Biochemist: This site asks an antibody to cover exposed methionine, phenylalanine and isoleucine side chains while accommodating an arginine and an aspartate in nearby loops. The target is an HPr domain-containing protein from Bacillota.

Its sequence is: MKTVQVYLNSIQKVNSFSHELEQFDNDFDLVSGRYIVDAKSVMGIFSLDLNEPTTLNIHATDSEMGPILEAIKPYIVSEDPK

The starting antibody Fv is: VH: QVQLQESGPGLVKPSETLSLTCTVSGFSIFLLLWHWVRQAPGKGLEWLGVIFGLGTPEYNTPFTSRLTISVDTSKNQFSLKLSSVTAADTAVYYCARSLQFVFDHWGQGTLVTVSS VL: EIVLTQSPDFQSVTPKEKVTITCRASQSVGDGLHWYQQKPDQSPKLLIKHASTLVSGIPSRFSGSGSGTDFTLTINSLEAEDAATYYCQQLRPDSSTFGQGTKLEIK

In silico complex, binder last:
Amino acid sequence: MKTVQVYLNSIQKVNSFSHELEQFDNDFDLVSGRYIVDAKSVMGIFSLDLNEPTTLNIHATDSEMGPILEAIKPYIVSEDPK
Amino acid sequence: QVQLQESGPGLVKPSETLSLTCTVSGFSIFLLLWHWVRQAPGKGLEWLGVIFGLGTPEYNTPFTSRLTISVDTSKNQFSLKLSSVTAADTAVYYCARSLQFVFDHWGQGTLVTVSS
Amino acid sequence: EIVLTQSPDFQSVTPKEKVTITCRASQSVGDGLHWYQQKPDQSPKLLIKHASTLVSGIPSRFSGSGSGTDFTLTINSLEAEDAATYYCQQLRPDSSTFGQGTKLEIK
Repeated sequence: MKTVQVYLNSIQKVNSFSHELEQFDNDFDLVSGRYIVDAKSVMGIFSLDLNEPTTLNIHATDSEMGPILEAIKPYIVSEDPK
Repeated sequence: QVQLQESGPGLVKPSETLSLTCTVSGFSIFLLLWHWVRQAPGKGLEWLGVIFGLGTPEYNTPFTSRLTISVDTSKNQFSLKLSSVTAADTAVYYCARSLQFVFDHWGQGTLVTVSS
Repeated sequence: EIVLTQSPDFQSVTPKEKVTITCRASQSVGDGLHWYQQKPDQSPKLLIKHASTLVSGIPSRFSGSGSGTDFTLTINSLEAEDAATYYCQQLRPDSSTFGQGTKLEIK
């Protein structure tokens, strides 16, 4: 599992982000404090406070990770977690 | 400050369509989730459905065939239409916003009576 | 569908006493259960979110506890203004249910 920070502060970003993730069969969680939602669920994402970056948990193998990170690169706003 | 206000006819004839509008001020309806809830006289709260921005609404199961929730983003409003009403649909109707899985703002409610 | 069952439906209580209201969910909701107060002719008002978090501006005599399926709202020293109907609620992004309500009256 790898984690990155994403910033989804508009309806356009939320829609395109969720669309990009749908091409992968992997599980993705968005985490904001105590709240965890399915990152493929646009309605779930809109339950979060999107004025701040959120943590994306990526459940993928090392070989799957590269294509995923490339697809969501426009939304990533922070360094890799520890 | 965020405010929600319901509006629409207070009297609807049986078999016709109940139509209400919620006007939102102080916040854009493009974000977060927007709900309709009702309360029959002397009864409890009943969740009807939800919509977000330009998304597809979700409805409580008993209402899926009669309920339509829609958004007018140019007016910052969302609306409810409930078709084929009966006396059982007489209730106070509330609009509400959810943030972080709670309803943090409610409208004041509007009574709709279904009567001949 | 998740059914929320409150107990009691109605309670007549004396000022300054401790009042306990319960809510049982038909399946686990984790801590995703919230409490609302509704006074006559008013919209519901959020008291407790996520089982136990007191909302800013709500008096500290209100508290909530529980997780999973069994939840409790407590009013530790009842005041006359607390006469109201209380609802528990679970909320998911695409669905919600409320308990049937508990009406409190003051003796």

Structural biologist: The structures and outcomes I describe are computed predictions, plausible but unmeasured. Numbering runs sequentially along each chain, without an antibody numbering scheme. Each design is built on, and compared with, the best so far, the incumbent.

Biochemist: Heavy-chain L99 rests against target D49, and light-chain D31 forms a salt bridge with target R34. Tell me whether heavy-chain L99V + light-chain D31E gains or loses affinity.

Structural biologist: It is predicted to lose affinity. No reliable bound arrangement emerges, so I cannot describe new contacts or divide the blame between the shorter valine and the longer glutamate.

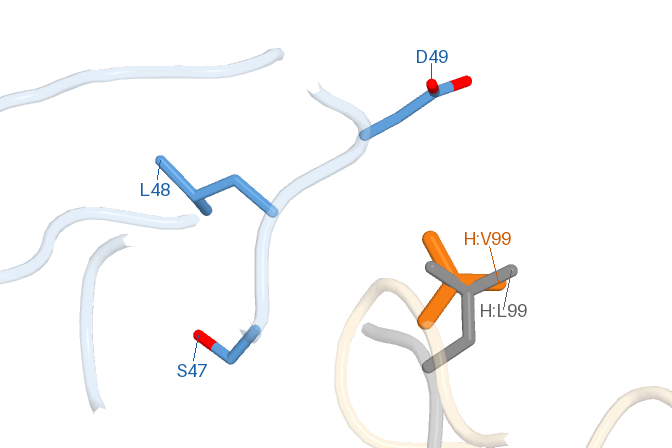
Heavy-chain L99V is shown near target S47, L48 and D49, with the old side chain gray, the new one orange and target residues blue. Dashes in these pictures mark polar contacts in a single prediction; some don't hold up in repeat predictions, and the text doesn't count them.

Biochemist: Heavy-chain Q100 lies against target Y35 and shares a backbone hydrogen bond with target S47. Might Q100V make a weaker binder?

Structural biologist: Yes, weaker in the prediction, with its placement uncertain. Valine can still form backbone hydrogen bonds, but its short, branched side chain may miss the tyrosine or distort the loop.

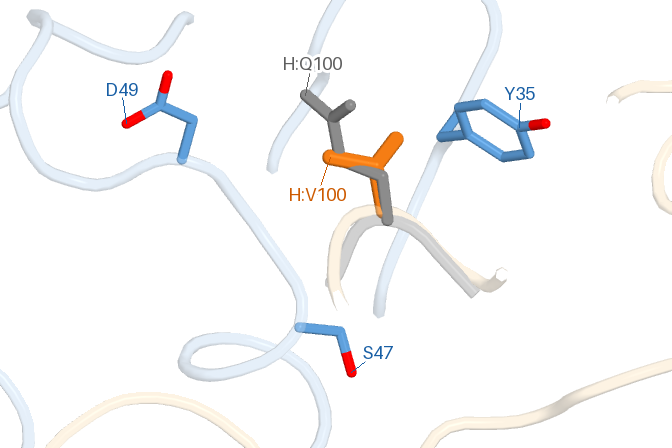
Heavy-chain Q100V is shown with target Y35, S47 and D49.

Biochemist: Does heavy-chain L99H, replacing the leucine against target D49, cost us anything in binding?

Structural biologist: Yes, predicted binding falls. Histidine might seem a natural partner for aspartate, but the modelled complex is too uncertain to show any such pairing.

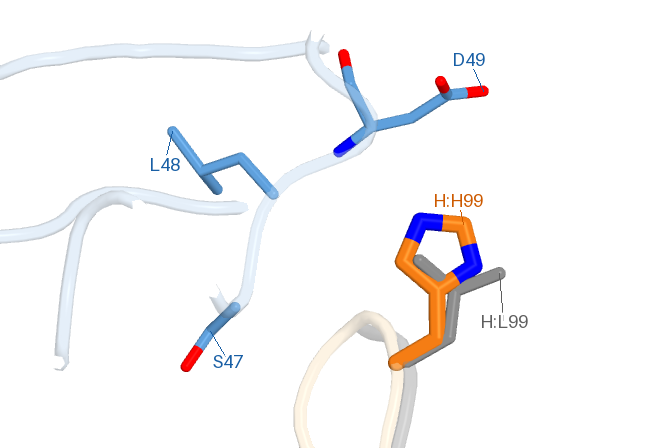
Heavy-chain L99H is laid onto the earlier design's pose beside target S47, L48 and D49.

Biochemist: Light-chain D94 only grazes target M43. What is the expected effect of D94E?

Structural biologist: Essentially none is expected, so the start remains the incumbent. Glutamate keeps the charge and the same marginal contact, which probably explains the tolerance.

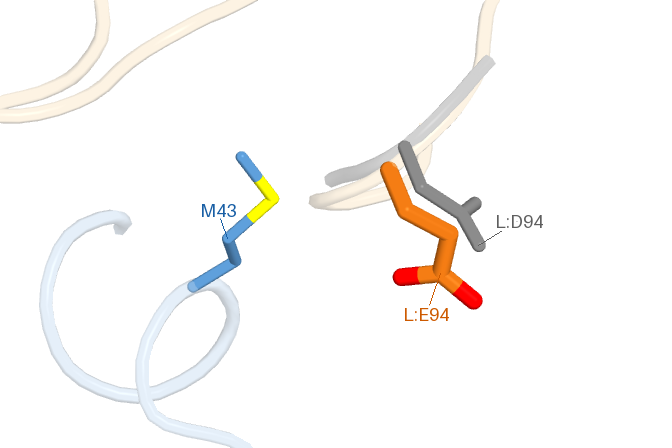
Light-chain D94E is shown beside target M43.

Biochemist: Heavy-chain F30, in CDR-H1, leans on target I11. Does F30D gain or lose affinity?

Structural biologist: It gains predicted affinity and becomes the incumbent. Aspartate still meets target I11, so the contacts do not explain the gain. Perhaps the position is partly exposed to water and suits a small charged group better than an aromatic ring.

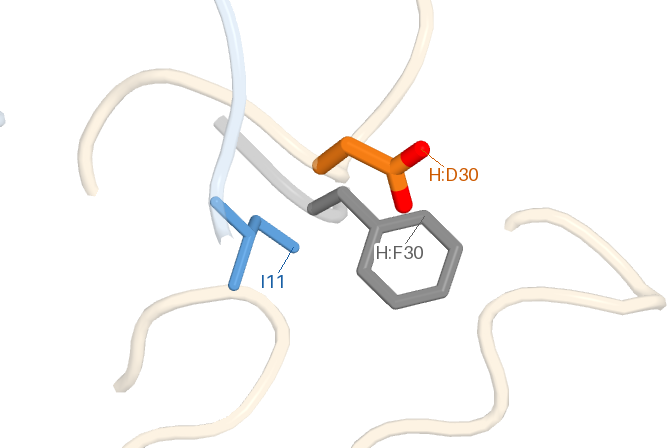
Heavy-chain F30D is shown beside target I11.

Biochemist: Heavy-chain L32 brushes target F46 and L48. I wonder whether L32E weakens binding.

Structural biologist: Yes, it is modelled as a weaker binder. Glutamate finds no lasting contact with the target, and an unpartnered charge may be unwelcome near those nonpolar residues.

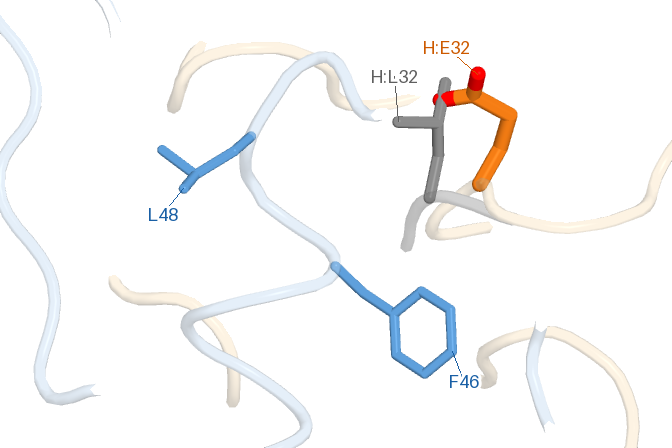
Heavy-chain L32E is shown with target F46 and L48.

Biochemist: Light-chain D31 has that salt bridge to target R34. Does D31Y cost us anything?

Structural biologist: Yes, a great deal of predicted binding. Tyrosine hardly reaches the arginine and offers it no negative charge, so losing the salt bridge is the likely cause.

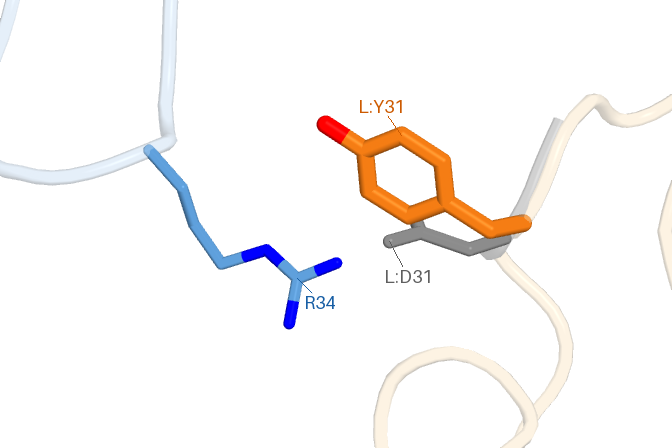
Light-chain D31Y is shown beside target R34.

Biochemist: Heavy-chain L32 skims target F46 and L48, while heavy-chain L54 sits against target I11. What should we expect from L32W + L54V?

Structural biologist: Expect diminished binding. Tryptophan reaches target N51, but valine nearly loses target I11, and heavy-chain L31 comes off target F46. Poorer hydrophobic coverage may be responsible, though I cannot assign it to either substitution.

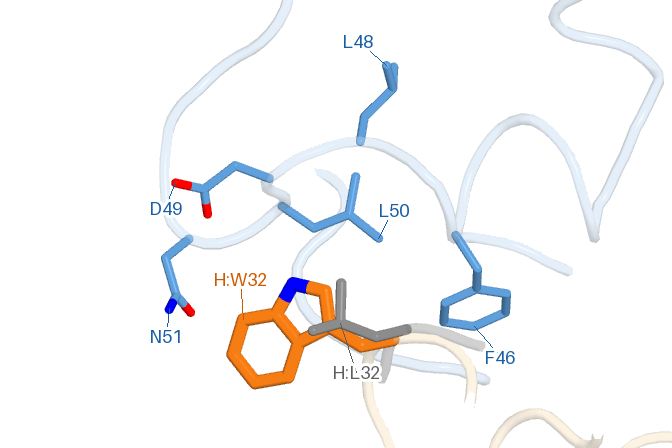
Heavy-chain L32W is shown with target F46, L48, D49, L50 and N51.

Biochemist: Take heavy-chain L99V alone, at the leucine touching target D49. Is affinity gained or lost?

Structural biologist: Lost, by the prediction. Valine still contacts target D49, so keeping that partner is not enough. Leucine's reach or backbone preference may suit CDR-H3 better.

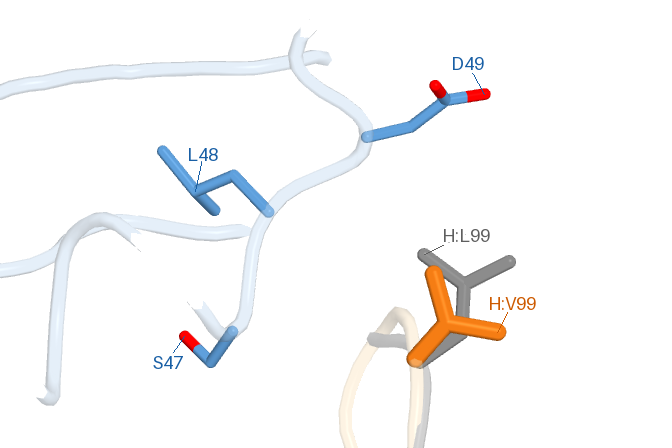
Heavy-chain L99V is shown with target S47, L48 and D49.

Biochemist: Heavy-chain F52, in CDR-H2, covers V42, M43 and F46 on a target helix. Might F52S make a weaker binder?

Structural biologist: Not weaker; it is predicted to be far stronger, and joins heavy-chain F30D in the incumbent. Serine keeps only target F46, but heavy-chain L54 now settles against target N15, V42 and F46. Meanwhile heavy-chain L31 leaves target F46, and heavy-chain E58 eases off target M43. I infer that the bulky ring holds the rest of its loop away, whereas serine lets it approach.

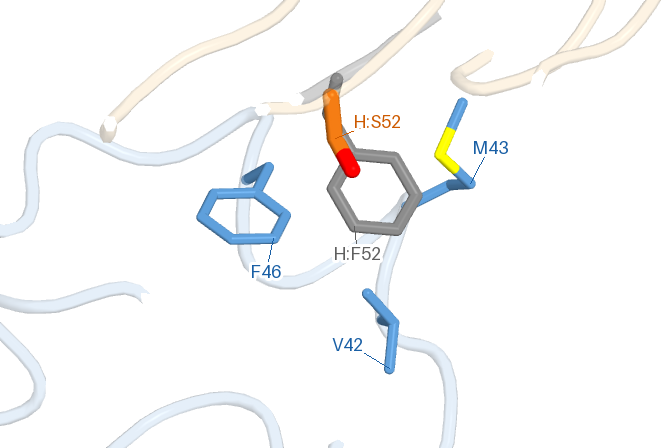
Heavy-chain F52S is shown with target V42, M43 and F46.

Biochemist: Heavy-chain D30 contacts target I11. Does restoring phenylalanine with D30F cost anything now?

Structural biologist: Yes, computed binding drops sharply. Phenylalanine touches target I11 too, and heavy-chain L31 even regains target F46. The contacts again offer no explanation, but the preference for aspartate holds in both backgrounds.

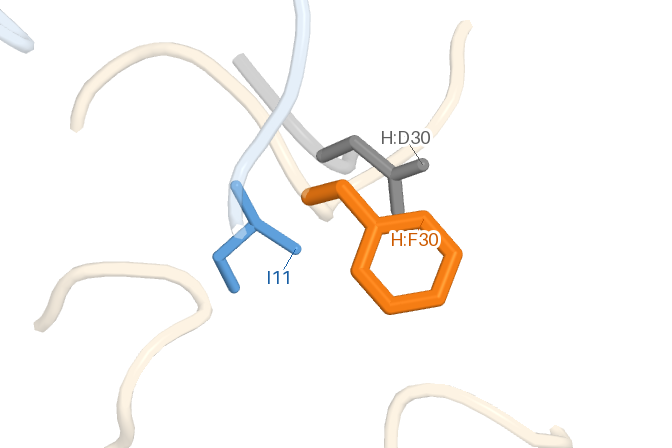
Heavy-chain D30F is shown beside target I11.

Biochemist: Briefly, what is the expected effect of heavy-chain L99P, at the leucine against target D49?

Structural biologist: It is expected to diminish binding greatly. Proline gives up target D49 and only grazes target S47. Its constrained backbone may also suit this loop poorly.

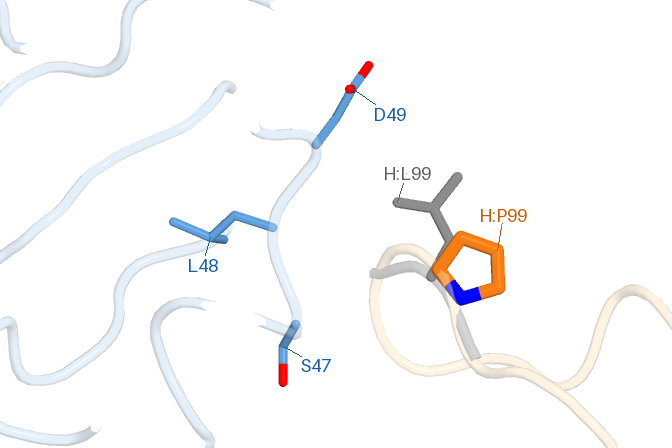
Heavy-chain L99P is shown with target S47, L48 and D49.

Biochemist: Heavy-chain L33 nestles against target M43, F46 and S47. Tell me whether L33E gains or loses affinity.

Structural biologist: It loses heavily in predicted affinity, and no dependable binding geometry remains. Burying a carboxylate against methionine and phenylalanine probably strips away its water without supplying a compensating partner.

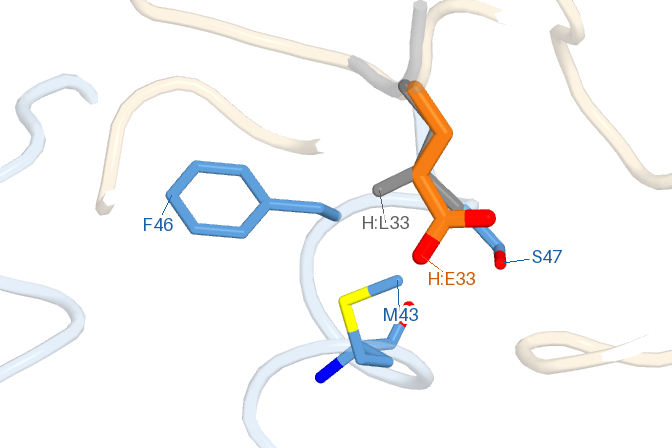
Heavy-chain L33E is shown with target M43, F46 and S47.

Biochemist: Heavy-chain E58 now makes only glancing contact with target M43. Would E58D weaken binding?

Structural biologist: Not weaker, just about equivalent in the prediction, so the incumbent stays. Aspartate touches that methionine just as lightly, suggesting that the acid's length matters little.

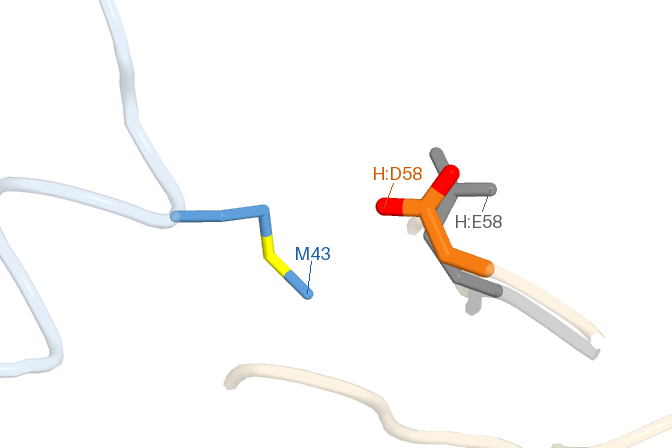
Heavy-chain E58D is shown beside target M43.

Biochemist: Heavy-chain L32 brushes target F46 and L48, and light-chain H50 both rests on and hydrogen-bonds to target Y35. Does heavy-chain L32I + light-chain H50W cost us binding?

Structural biologist: Yes, a loss is predicted. Isoleucine just skims target F46, while tryptophan lies against target R34 and Y35 without the hydrogen bond. That missing bond is a plausible cause, although neither substitution is assessed alone.

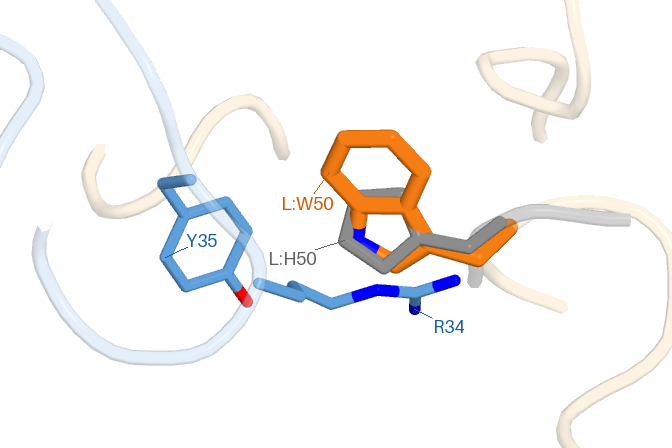
Light-chain H50W is shown with target R34 and Y35.

Biochemist: Heavy-chain G53 scarcely meets target I11, and heavy-chain L32 still has its faint contacts with target F46 and L48. What is the expected effect of L32Y + G53P?

Structural biologist: It is expected to enhance binding, and both enter the incumbent. Tyrosine hydrogen-bonds to target N51, proline fits against target I11 and F46, and heavy-chain framework residue T73 also reaches target I11. The polar bond, added packing and a stiffer CDR-H2 could each contribute, so the credit belongs to the pair.

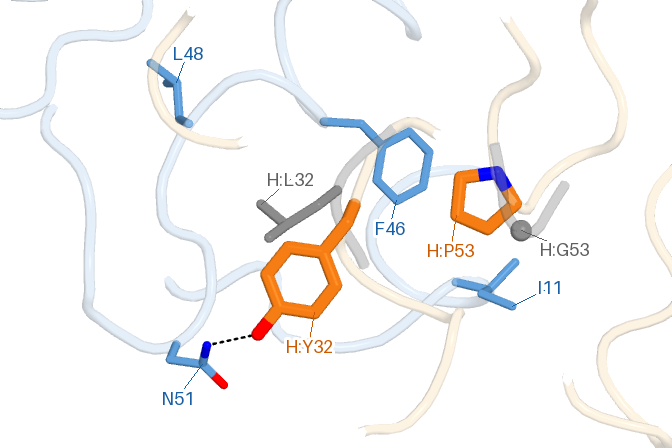
Heavy-chain L32Y + G53P is shown with target I11, F46, L48 and N51.

Biochemist: Heavy-chain P53 now covers target I11 and F46, and light-chain P93 sits on target M43 and G44. Does heavy-chain P53Y + light-chain P93L gain or lose affinity?

Structural biologist: It loses a great deal of predicted affinity. Leucine keeps the light-chain proline's partners, but the new tyrosine retains only target I11. Heavy-chain L31 trades target N9 and L50 for F46, and heavy-chain Y32 loses its hydrogen bond to target N51. Replacing compact, rigid prolines with larger residues may displace neighbouring loops, though the two effects cannot be separated.

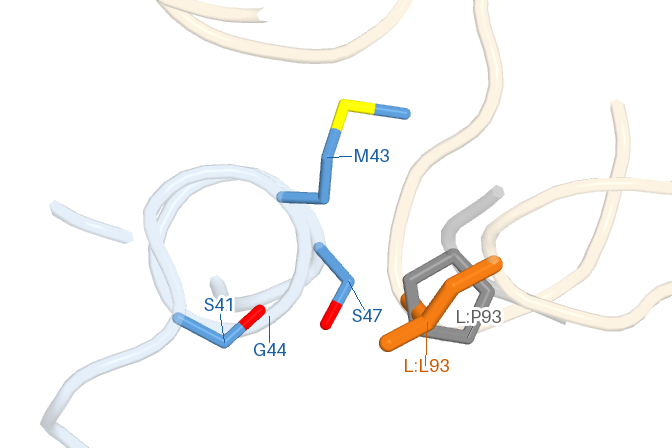
Light-chain P93L is shown with target S41, M43, G44 and S47.

Biochemist: Which design ranks best overall?

Structural biologist: The one carrying heavy-chain F30D + L32Y + F52S + G53P, with the light chain unchanged. It is predicted to bind far better than the start, and its interface is modelled with confidence.

Its sequence is: VH: QVQLQESGPGLVKPSETLSLTCTVSGFSIDLYLWHWVRQAPGKGLEWLGVISPLGTPEYNTPFTSRLTISVDTSKNQFSLKLSSVTAADTAVYYCARSLQFVFDHWGQGTLVTVSS VL: EIVLTQSPDFQSVTPKEKVTITCRASQSVGDGLHWYQQKPDQSPKLLIKHASTLVSGIPSRFSGSGSGTDFTLTINSLEAEDAATYYCQQLRPDSSTFGQGTKLEIK

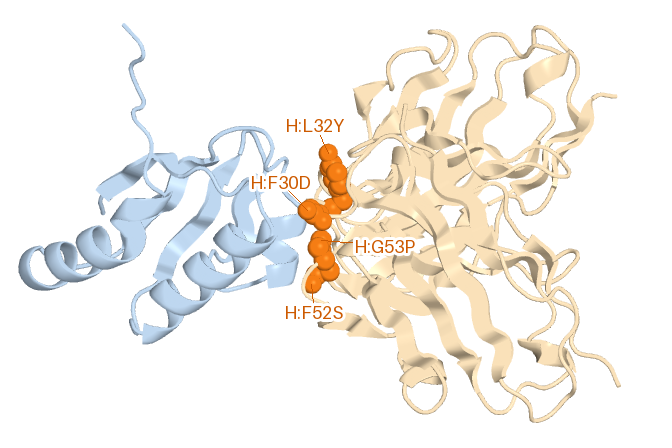
The whole final complex is shown with the target pale blue, the binder pale orange and side chains that differ from the start as orange spheres.

Biochemist: So what does this target want from a binder?

Structural biologist: The predictions favor a close, largely nonpolar fit over target I11, V42, M43 and F46, supplied by heavy-chain L33, V50, P53 and L54 and light-chain P93. They prefer small serine to phenylalanine at heavy-chain 52, apparently because it lets heavy-chain L54 settle in, and aspartate to phenylalanine at heavy-chain 30.

Around that patch, they favor matched polar partners: light-chain D31 for target R34, light-chain H50 for target Y35, and heavy-chain Y32, introduced together with P53, for target N51. In CDR-H3, heavy-chain L99 and Q100 outrank every replacement tried, while heavy-chain F101 covers target Y35, V37 and S47 but is never varied. Swapping one acid for the other at heavy-chain 58 or light-chain 94 makes little difference.

They disfavor glutamate at heavy-chain 32 or 33, removing the salt bridge, proline at heavy-chain 99, and replacing both interface prolines with larger residues. Above all, they favor a side chain that lets its whole loop fit, even when it touches less of the target itself.